The target is a rubrerythrin family protein from Chlamydia.

Target sequence: MLRSQITTFVSYAPHWELLLKRIVASASIHSKWINTLSFLENCGAKKISASEHPTQVKKEVLKHAAEEFRHAFYLKKQISRITSEPFLNYSLESMLGGNIAKYYLHLLDLRISKVLRHRYHLNNQTLKTTAYILVTSAIEMRAFELYPIYHQILKDTNSAITIKSIILEEQEHLKEMETELSTLPYAYELLSQACAFESALCEQFINRLETSLLHTEKLLETSQ

Starting binder sequence: SLLSKEQIEAFVQVLEEYIEVYVDEDEELSDEEIEAIIKKLEKIFGYPEDNLEKIKEEYRRRQ

Backbone model:
């Protein structure tokens, strides 16, 4: 499989394990994390929909966008299982990871699009389609790492939050993206670059999560 | 509502990257063209329009 050959995808599995244990330990922090995941799913669904050809829309693209919107809704709805605080929006205060969480997907798309436009000279229509495949593949590879780790921690802590249905659909999405990647010229080189950009953004996201958690933990200590 | 300095700086980073992709390297943008791009991005990110002048000032400062 092409993704198994990519060395530019940096694993953050040990970081996720440590961070998510800290996140799940506090209902307040955990709620913001779920809202952050819901935001990212919603952002992804909107970008999938925006990438559609105006008249030649594939059934698989429609299904993918619909599932991403449902994941965003499912996660948002689940917040009430662990807090009575309403999460009515995606404000920075209601999420973890600050500006990097808000801009992650768009920065990834822009950095990939820059390579496609300036190095590979793709026209706007081909660029949009190619960027969708690359951005989505990189994100789905990250989701394939992150969500199983989160799921195991939820099980180990007997959390009211469940994500198994999301994991099963994300695994299906990753397989579908492998098929789309096979249609690209230079697929290895392009995916390698996309994963390099995604891994750099993911590192920034992890660093900001660590900062957010340290800040919140300090505030909780001083209020006790 | 008004964005903080940190939020303005992060937005301008995205604005610069957007311009690098979609505006030719030899093209100089008028103030009106820059404003149109800013408004497009504000709509995408759900920001109110009352930050336009701060965003323009920060963008110019970084040039």
């Amino acid at each position: 499989m092409l993704r198994s050959q990519i060395t530019t995808f940096v694993s953050y599995a040990p970081h996720w394990e440590l961070l998510l244990k800290r996140i799940v330990a506090s209902a307040s922090i955990h709620s913001k994390w779920i809202n952050t995941l819901s935001f990212l799913e919603n952002c992804g669904a909107k970008k999938i929909s925006a990438s559609e050809h105006p008249t030649q829309v594939k059934k698989e693209v429609l299904k993918h966008a619909a599932e991403e919107f449902r994941h965003a809704f499912y996660l948002k709805k689940q917040i009430s299982r662990i807090t009575s605080e309403p999460f009515l929006n995606y404000s920075l205060e209601s999420m973890l990871g600050g500006n990097i969480a808000k801009y992650y997907l768009h920065l990834l798309d822009l950095r990939i699009s820059k390579v496609l436009r300036h190095r590979y000279h793709l026209n706007n229509q081909t660029l949009k389609t190619t960027a969708y495949i690359l951005v989505t593949s990189a994100i789905e590879m990250r989701a394939f790492e992150l969500y199983p780790i989160y799921h195991q921690i939820l099980k180990d802590t007997n959390s009211a939050i469940t994500i198994k249905s999301i994991i099963l659909e994300e695994q299906e999405h990753l397989k579908e993206m492998e098929t789309e990647l096979s249609t690209l010229p230079y697929a290895y080189e392009l995916l390698s670059q996309a994963c390099a950009f995604e891994s750099a953004l993911c590192e920034q996201f992890i660093n900001r999560l660590e900062t957010s958690l340290l800040h919140t933990e300090k505030l909780l200590e001083t209020s006790q | 509502s008004l964005l903080s300095k940190e939020q303005i700086e992060a937005f301008v980073q995205v604005l610069e990257e957007y311009i690098e992709v979609y505006v030719d390297e030899d093209e100089e943008l008028s103030d009106e063209e820059i404003e149109a791009i800013i408004k497009k991005l504000e709509k995408i990110f759900g920001y109110p329009e009352d930050n336009l002048e701060k965003i323009k000032e920060e963008y110019r400062r970084r040039q």

All structures and effects on binding described here are computational predictions, plausible but not measured.

## Design 1: Q7F

If Q7F is made in the starting binder, predicted binding drops sharply. Q7, in the binder's first helix, rests against target L92, whereas phenylalanine meets target Y103 instead. Binder E17 gains contact with target L110, but binder Y47 loses its packing and hydrogen bond with Y103, suggesting that the new ring displaces it. The starting binder remains the working design.

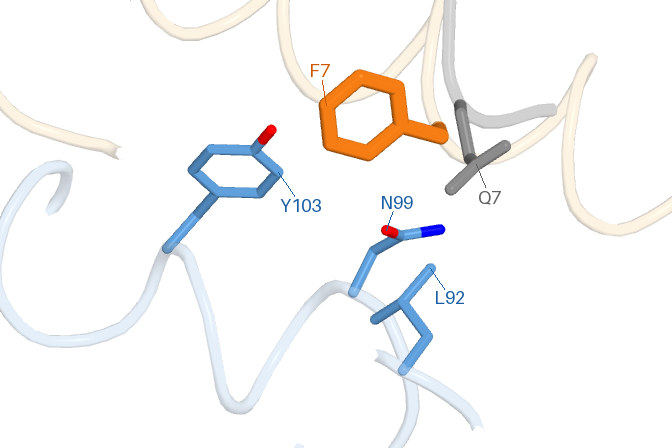
Q7F near target L92, N99 and Y103, with the old side chain gray, the new one orange and target residues blue. The close-ups each come from a single predicted structure, whose polar contacts are dashed; the text counts only contacts that most of the models share.

## Design 2: E20D/V21A/Y47E

The E20D/V21A/Y47E variant is predicted to be far less able to bind. In the working design, binder E20 forms a salt bridge with target K114, binder V21 nestles against target L110, S113 and K114, and binder loop residue Y47 contacts target K102 and Y103. The variant cannot be placed reliably. Shorter side chains at 20 and 21 may fall short of their partners, although neither change is isolated.

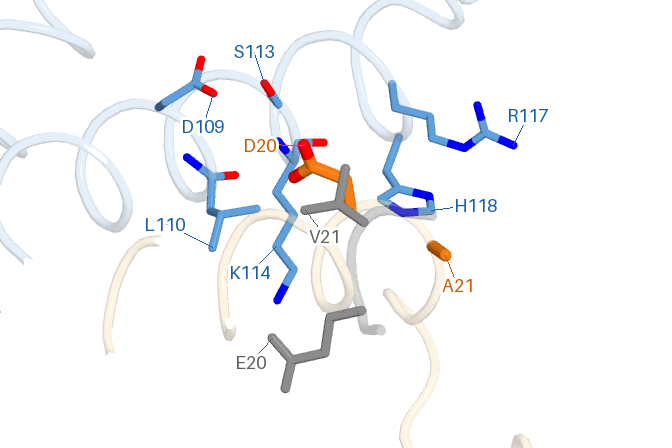
V21A and E20D overlaid on the earlier pose, near target L110, S113, K114, R117 and H118.

## Design 3: F11S/V14R/F45Y

Against the working design, F11S/V14R/F45Y is computed to bind much more weakly. Binder F11 only grazes target Y103, but binder V14 and F45 both lie against that ring, also reaching target L107 and H106, respectively. No dependable complex emerges for the variant, perhaps because all three changes add polarity around a largely hydrophobic patch.

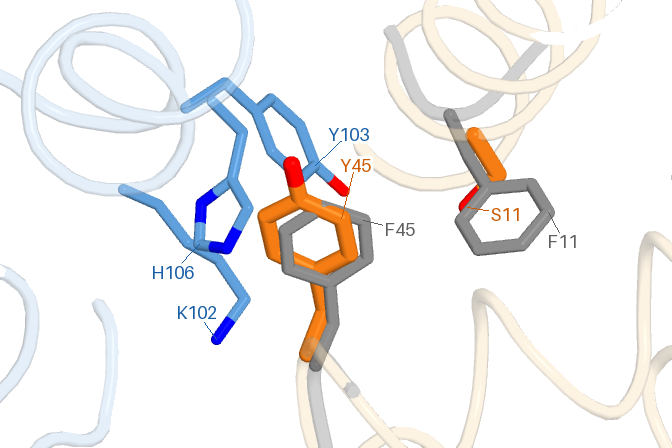
F45Y and F11S overlaid on the earlier pose, near target K102, Y103 and H106.

## Design 4: V14Y/Y18G/I44D

After V14Y/Y18G/I44D, the binder is expected to hold the target far more loosely than the working design does. The changes enlarge the side chain facing target Y103 and L107, remove the ring covering target L110, and put a charge beside target H106. Glycine may also destabilize the first helix. The variant's placement is uncertain, and these effects cannot be separated.

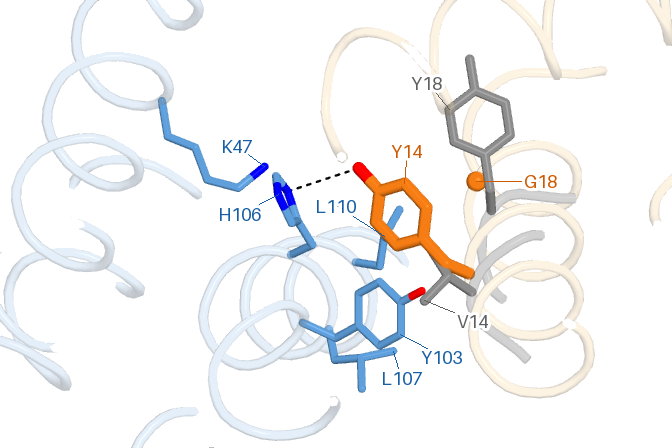
V14Y and Y18G with target K47, Y103, H106, L107 and L110.

## Design 5: Q7E/F45L

The Q7E/F45L change severely hurts predicted binding. Beforehand, binder Q7 touches target L92, while F45, in the binder's second helix, lies against target Y103 and H106 and makes a backbone hydrogen bond to target K102. Leucine may fit these rings less well than phenylalanine, but there is no trustworthy binding mode to inspect, and Q7E could also contribute.

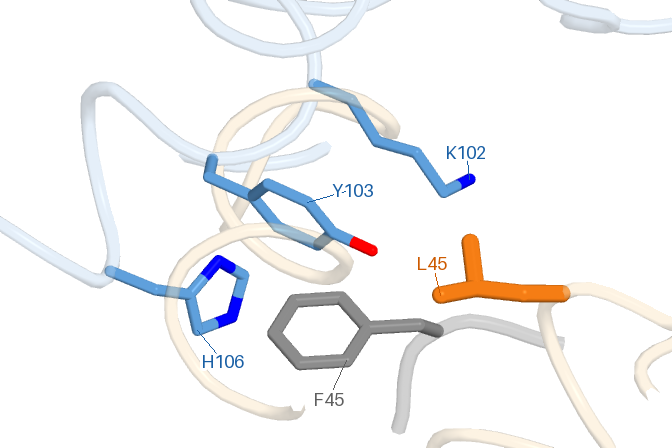
F45L overlaid on the earlier pose, near target K102, Y103 and H106.

## Design 6: V21W

The complex with the V21W variant is modelled as much weaker than with the working design. Binder V21 fits among target L110, S113 and K114, with a backbone hydrogen bond to target R117. With tryptophan, the binder finds no well-defined position, which suggests that this site is too tight for a large ring.

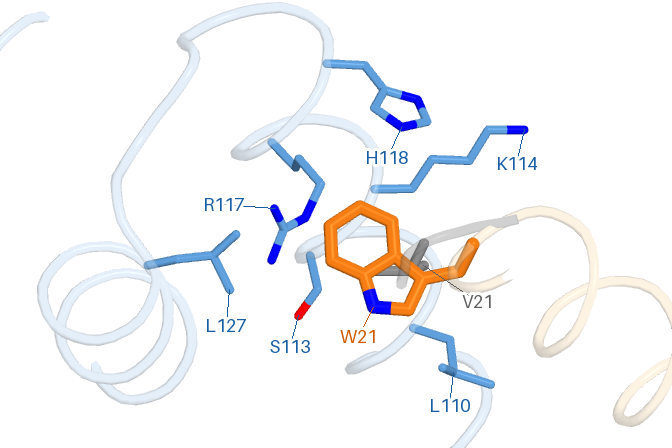
V21W with target L110, S113, K114, R117, H118 and L127.

## Design 7: I44E/Y47E

If I44E/Y47E is introduced, predicted binding goes up. Binder I44 lies against target H106, and binder Y47 against target K102 and Y103, whereas the glutamates only brush H106 and K102. Binder E17 gains contact with target L110. These contacts do not readily explain the gain, though added negative charge may suit this lysine- and arginine-rich surface. This variant becomes the working design.

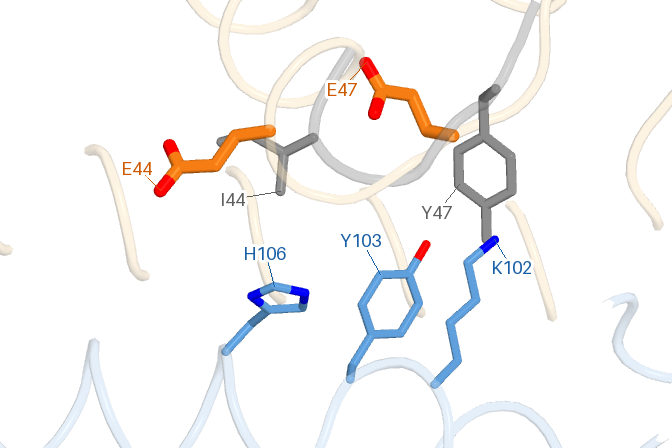
Y47E and I44E with target K102, Y103 and H106.

## Design 8: E20V

The E20V variant is expected to leave the binder far less able to bind. Binder E20 pairs with target K114 and makes a backbone hydrogen bond to target H118. Valine cannot form the salt bridge and is less favorable in a helix, either of which could explain why no convincing complex is found.

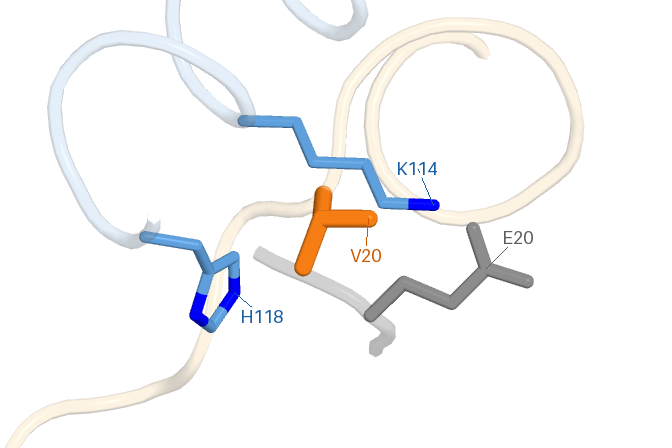
E20V overlaid on the earlier pose, near target K114 and H118.

## Design 9: Q7S

Compared with the working design, Q7S gives stronger predicted binding. Binder position 7 trades packing against target L92 for a hydrogen bond to target N99. The short serine side chain probably holds its hydroxyl at a suitable distance from the asparagine amide. Q7S joins I44E/Y47E in the working design.

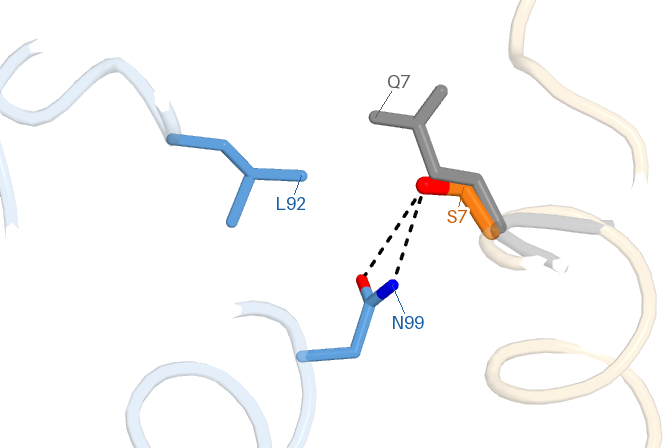
Q7S with target L92 and N99.

## Design 10: F11M/E47D

After F11M/E47D, the binder is predicted to grip the target more loosely. In the working design, binder E47 now makes a salt bridge with target K102 and a hydrogen bond to target Y103, but the shorter aspartate scarcely reaches K102. That loss apparently outweighs new packing of binder M11 against Y103 and binder F45 against K102, plus a hydrogen bond between binder E44 and target H106.

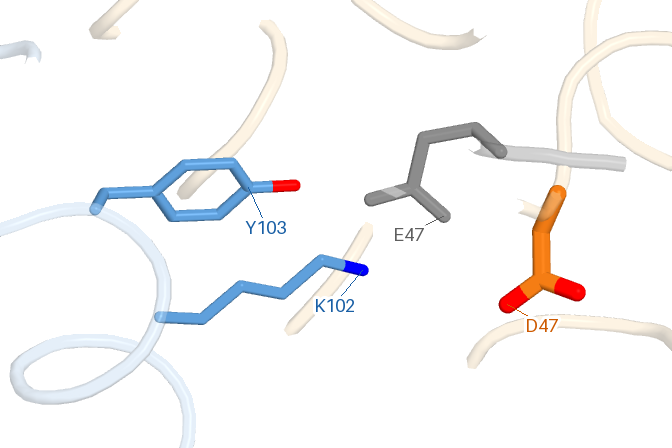
E47D with target K102 and Y103.

## Design 11: K39R

The K39R change is roughly neutral for predicted binding. At this position in the binder's second helix, neither residue makes lasting contact with the target, and the positive charge is preserved. The working design keeps K39.

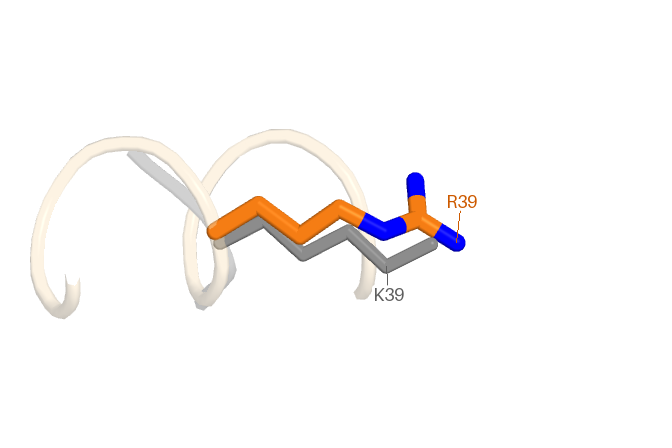
K39R, with no target residue close enough to draw.

## Design 12: E17F/E20H

The E17F/E20H variant is computed to form a far weaker complex than the working design. Binder E17 lies along target L110 and R111 and pairs with the arginine's charge, while binder E20 pairs with target K114. Neither replacement is acidic, so the loss of both salt bridges plausibly explains why the variant has no reliable placement.

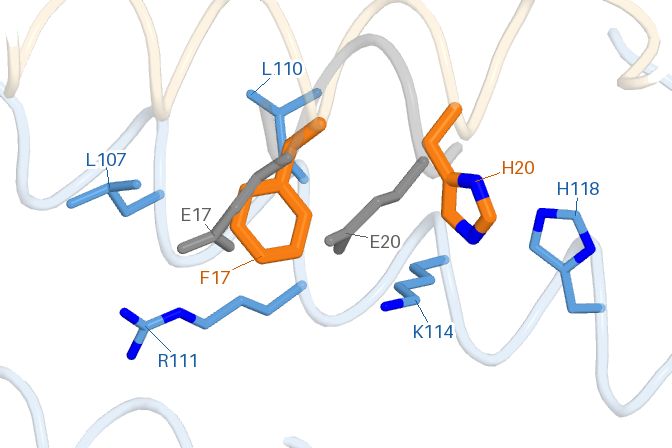
E17F and E20H with target L107, L110, R111, K114 and H118.

## Design 13: A10G

If A10G is made, modelled binding goes down. Binder A10 tucks against target N99 and Y103, which glycine hardly contacts. A new contact between binder L3 and target E93 does not compensate. The alanine methyl group probably both fills a small space and steadies the first helix.

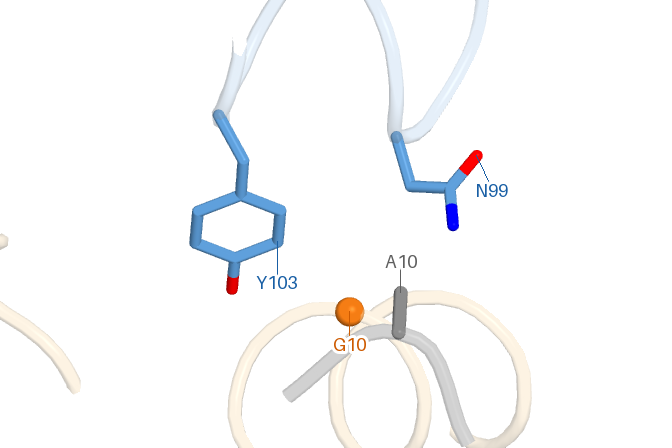
A10G with target N99 and Y103.

## Design 14: E44P

The E44P variant is predicted to be much less able to bind. Binder E44 only skims target K47 and H106, so lost side-chain contacts hardly account for the absence of a credible complex. More likely, proline distorts the binder's second helix and shifts the neighboring F45.

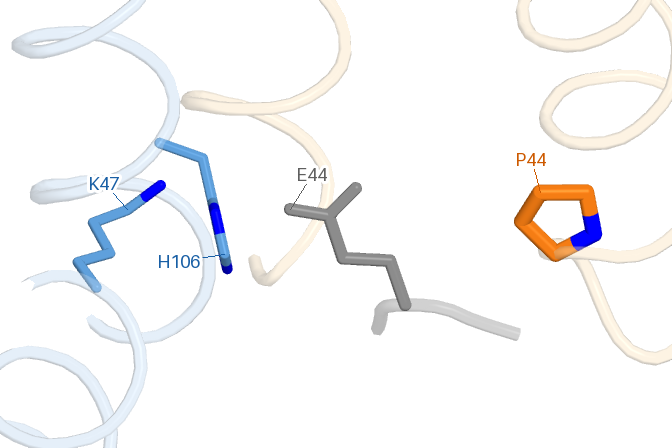
E44P overlaid on the earlier pose, near target K47 and H106.

## Design 15: Q13S/E17K/E47N

Relative to the working design, Q13S/E17K/E47N has far weaker predicted binding. Binder Q13 makes only marginal contact with target L107 and R111, but binder E17 and E47 form salt bridges with target R111 and K102. The variant's position is unresolved. Lysine at 17 may repel R111, and asparagine at 47 offers no charge to K102.

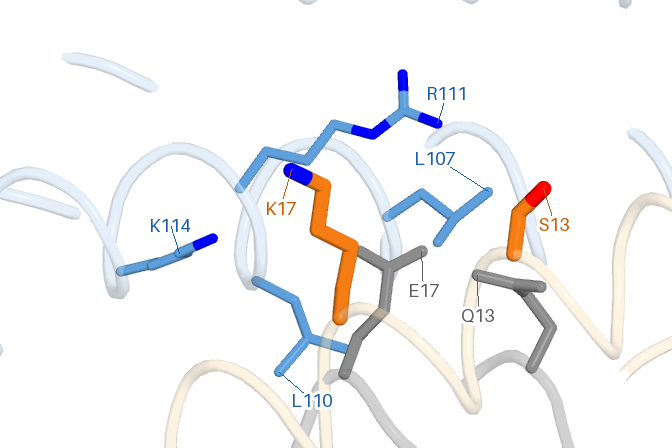
E17K and Q13S with target L107, L110, R111 and K114.

## Design 16: L15M/E42L/P48D

After L15M/E42L/P48D, the binder is expected to hold the target more tightly. These positions lie in the binder's first helix, second helix and loop, respectively, and none consistently touches the target before or after. Binder E44 now settles against target H106, hinting at an indirect effect on the binder's shape, but no single change can be credited. All three enter the working design.

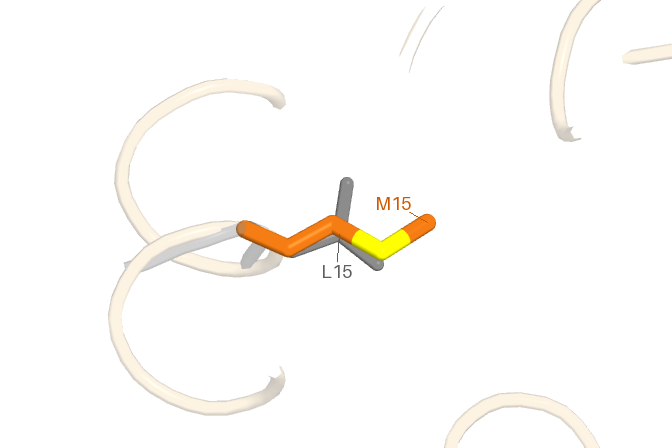
L15M, with no target residue near enough to show.

## Design 17: S7Q/Q13S

The S7Q/Q13S change leaves predicted binding about the same. Binder position 7 gives up its hydrogen bond to target N99 and returns to target L92, while position 13 loses its faint contact with target R111. Binder E44 gains a salt bridge with target K47. The earlier advantage of S7 may therefore depend on context or be offset here. The working design is unchanged.

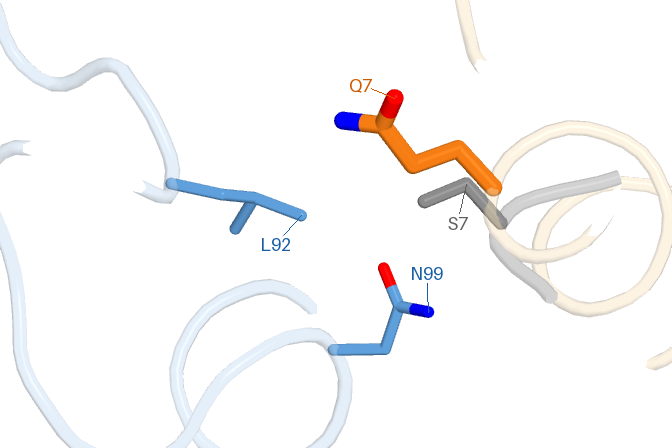
S7Q with target L92 and N99.

## Design 18: E20Y/E47Q

The complex with the E20Y/E47Q variant is predicted to be much weaker than with the working design. Binder Y20 leans on target K114 and retains the backbone hydrogen bond to target H118, and binder Q47 still lies against target K102. Both salt bridges are gone, however, suggesting that touching these lysines cannot substitute for pairing with their charges.

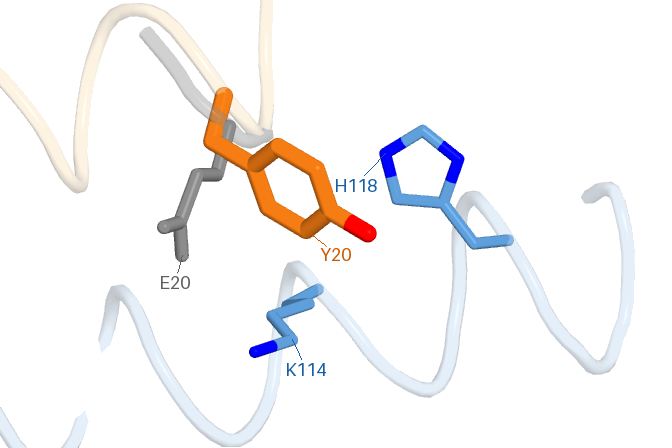
E20Y with target K114 and H118.

## Final design and target preferences

The best design overall is design 16, which carries Q7S/L15M/E42L/I44E/Y47E/P48D. It is predicted to bind far better than the starting binder, and its interface is modelled with confidence.

Final binder sequence: SLLSKESIEAFVQVMEEYIEVYVDEDEELSDEEIEAIIKKLLKEFGEDEDNLEKIKEEYRRRQ

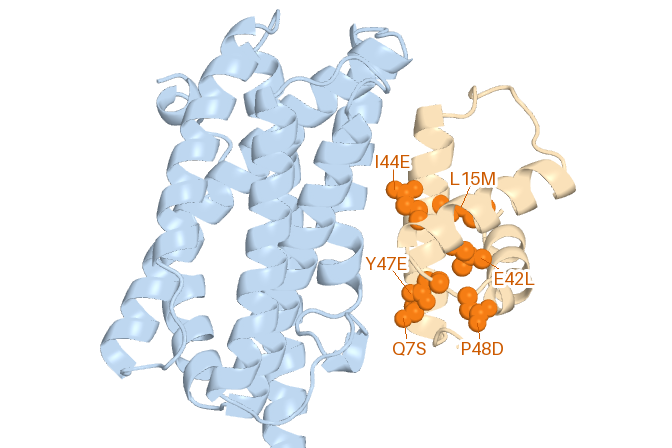
The whole final complex, with the target pale blue, the binder pale orange and side chains that differ from the start as orange spheres.

The predictions favor a binder that surrounds a close-fitting hydrophobic center with acidic side chains. Binder A10, V14 and F45 gather around target Y103, while binder Y18 and V21 cover target L110. Size appears to matter: alanine is preferred to glycine at 10, and valine strongly to tryptophan at 21. Support for valine at 14 and aromatic rings at 18 and 45 comes only from contacts and combined changes.

Around this center, binder E6, E17, E20 and E47 pair with target R208, R111, K114 and K102, respectively. The case for glutamate is clearest at 20, the only one of these changed alone, and E6 is untested. Binder position 7 suits serine or, in some settings, glutamine, and position 44 accommodates glutamate beside target H106. The predictions argue against neutralizing, reversing or shortening the glutamates at 17, 20 and 47, placing large rings at 7 or 21, and putting glycine or proline in the helices where they meet the target.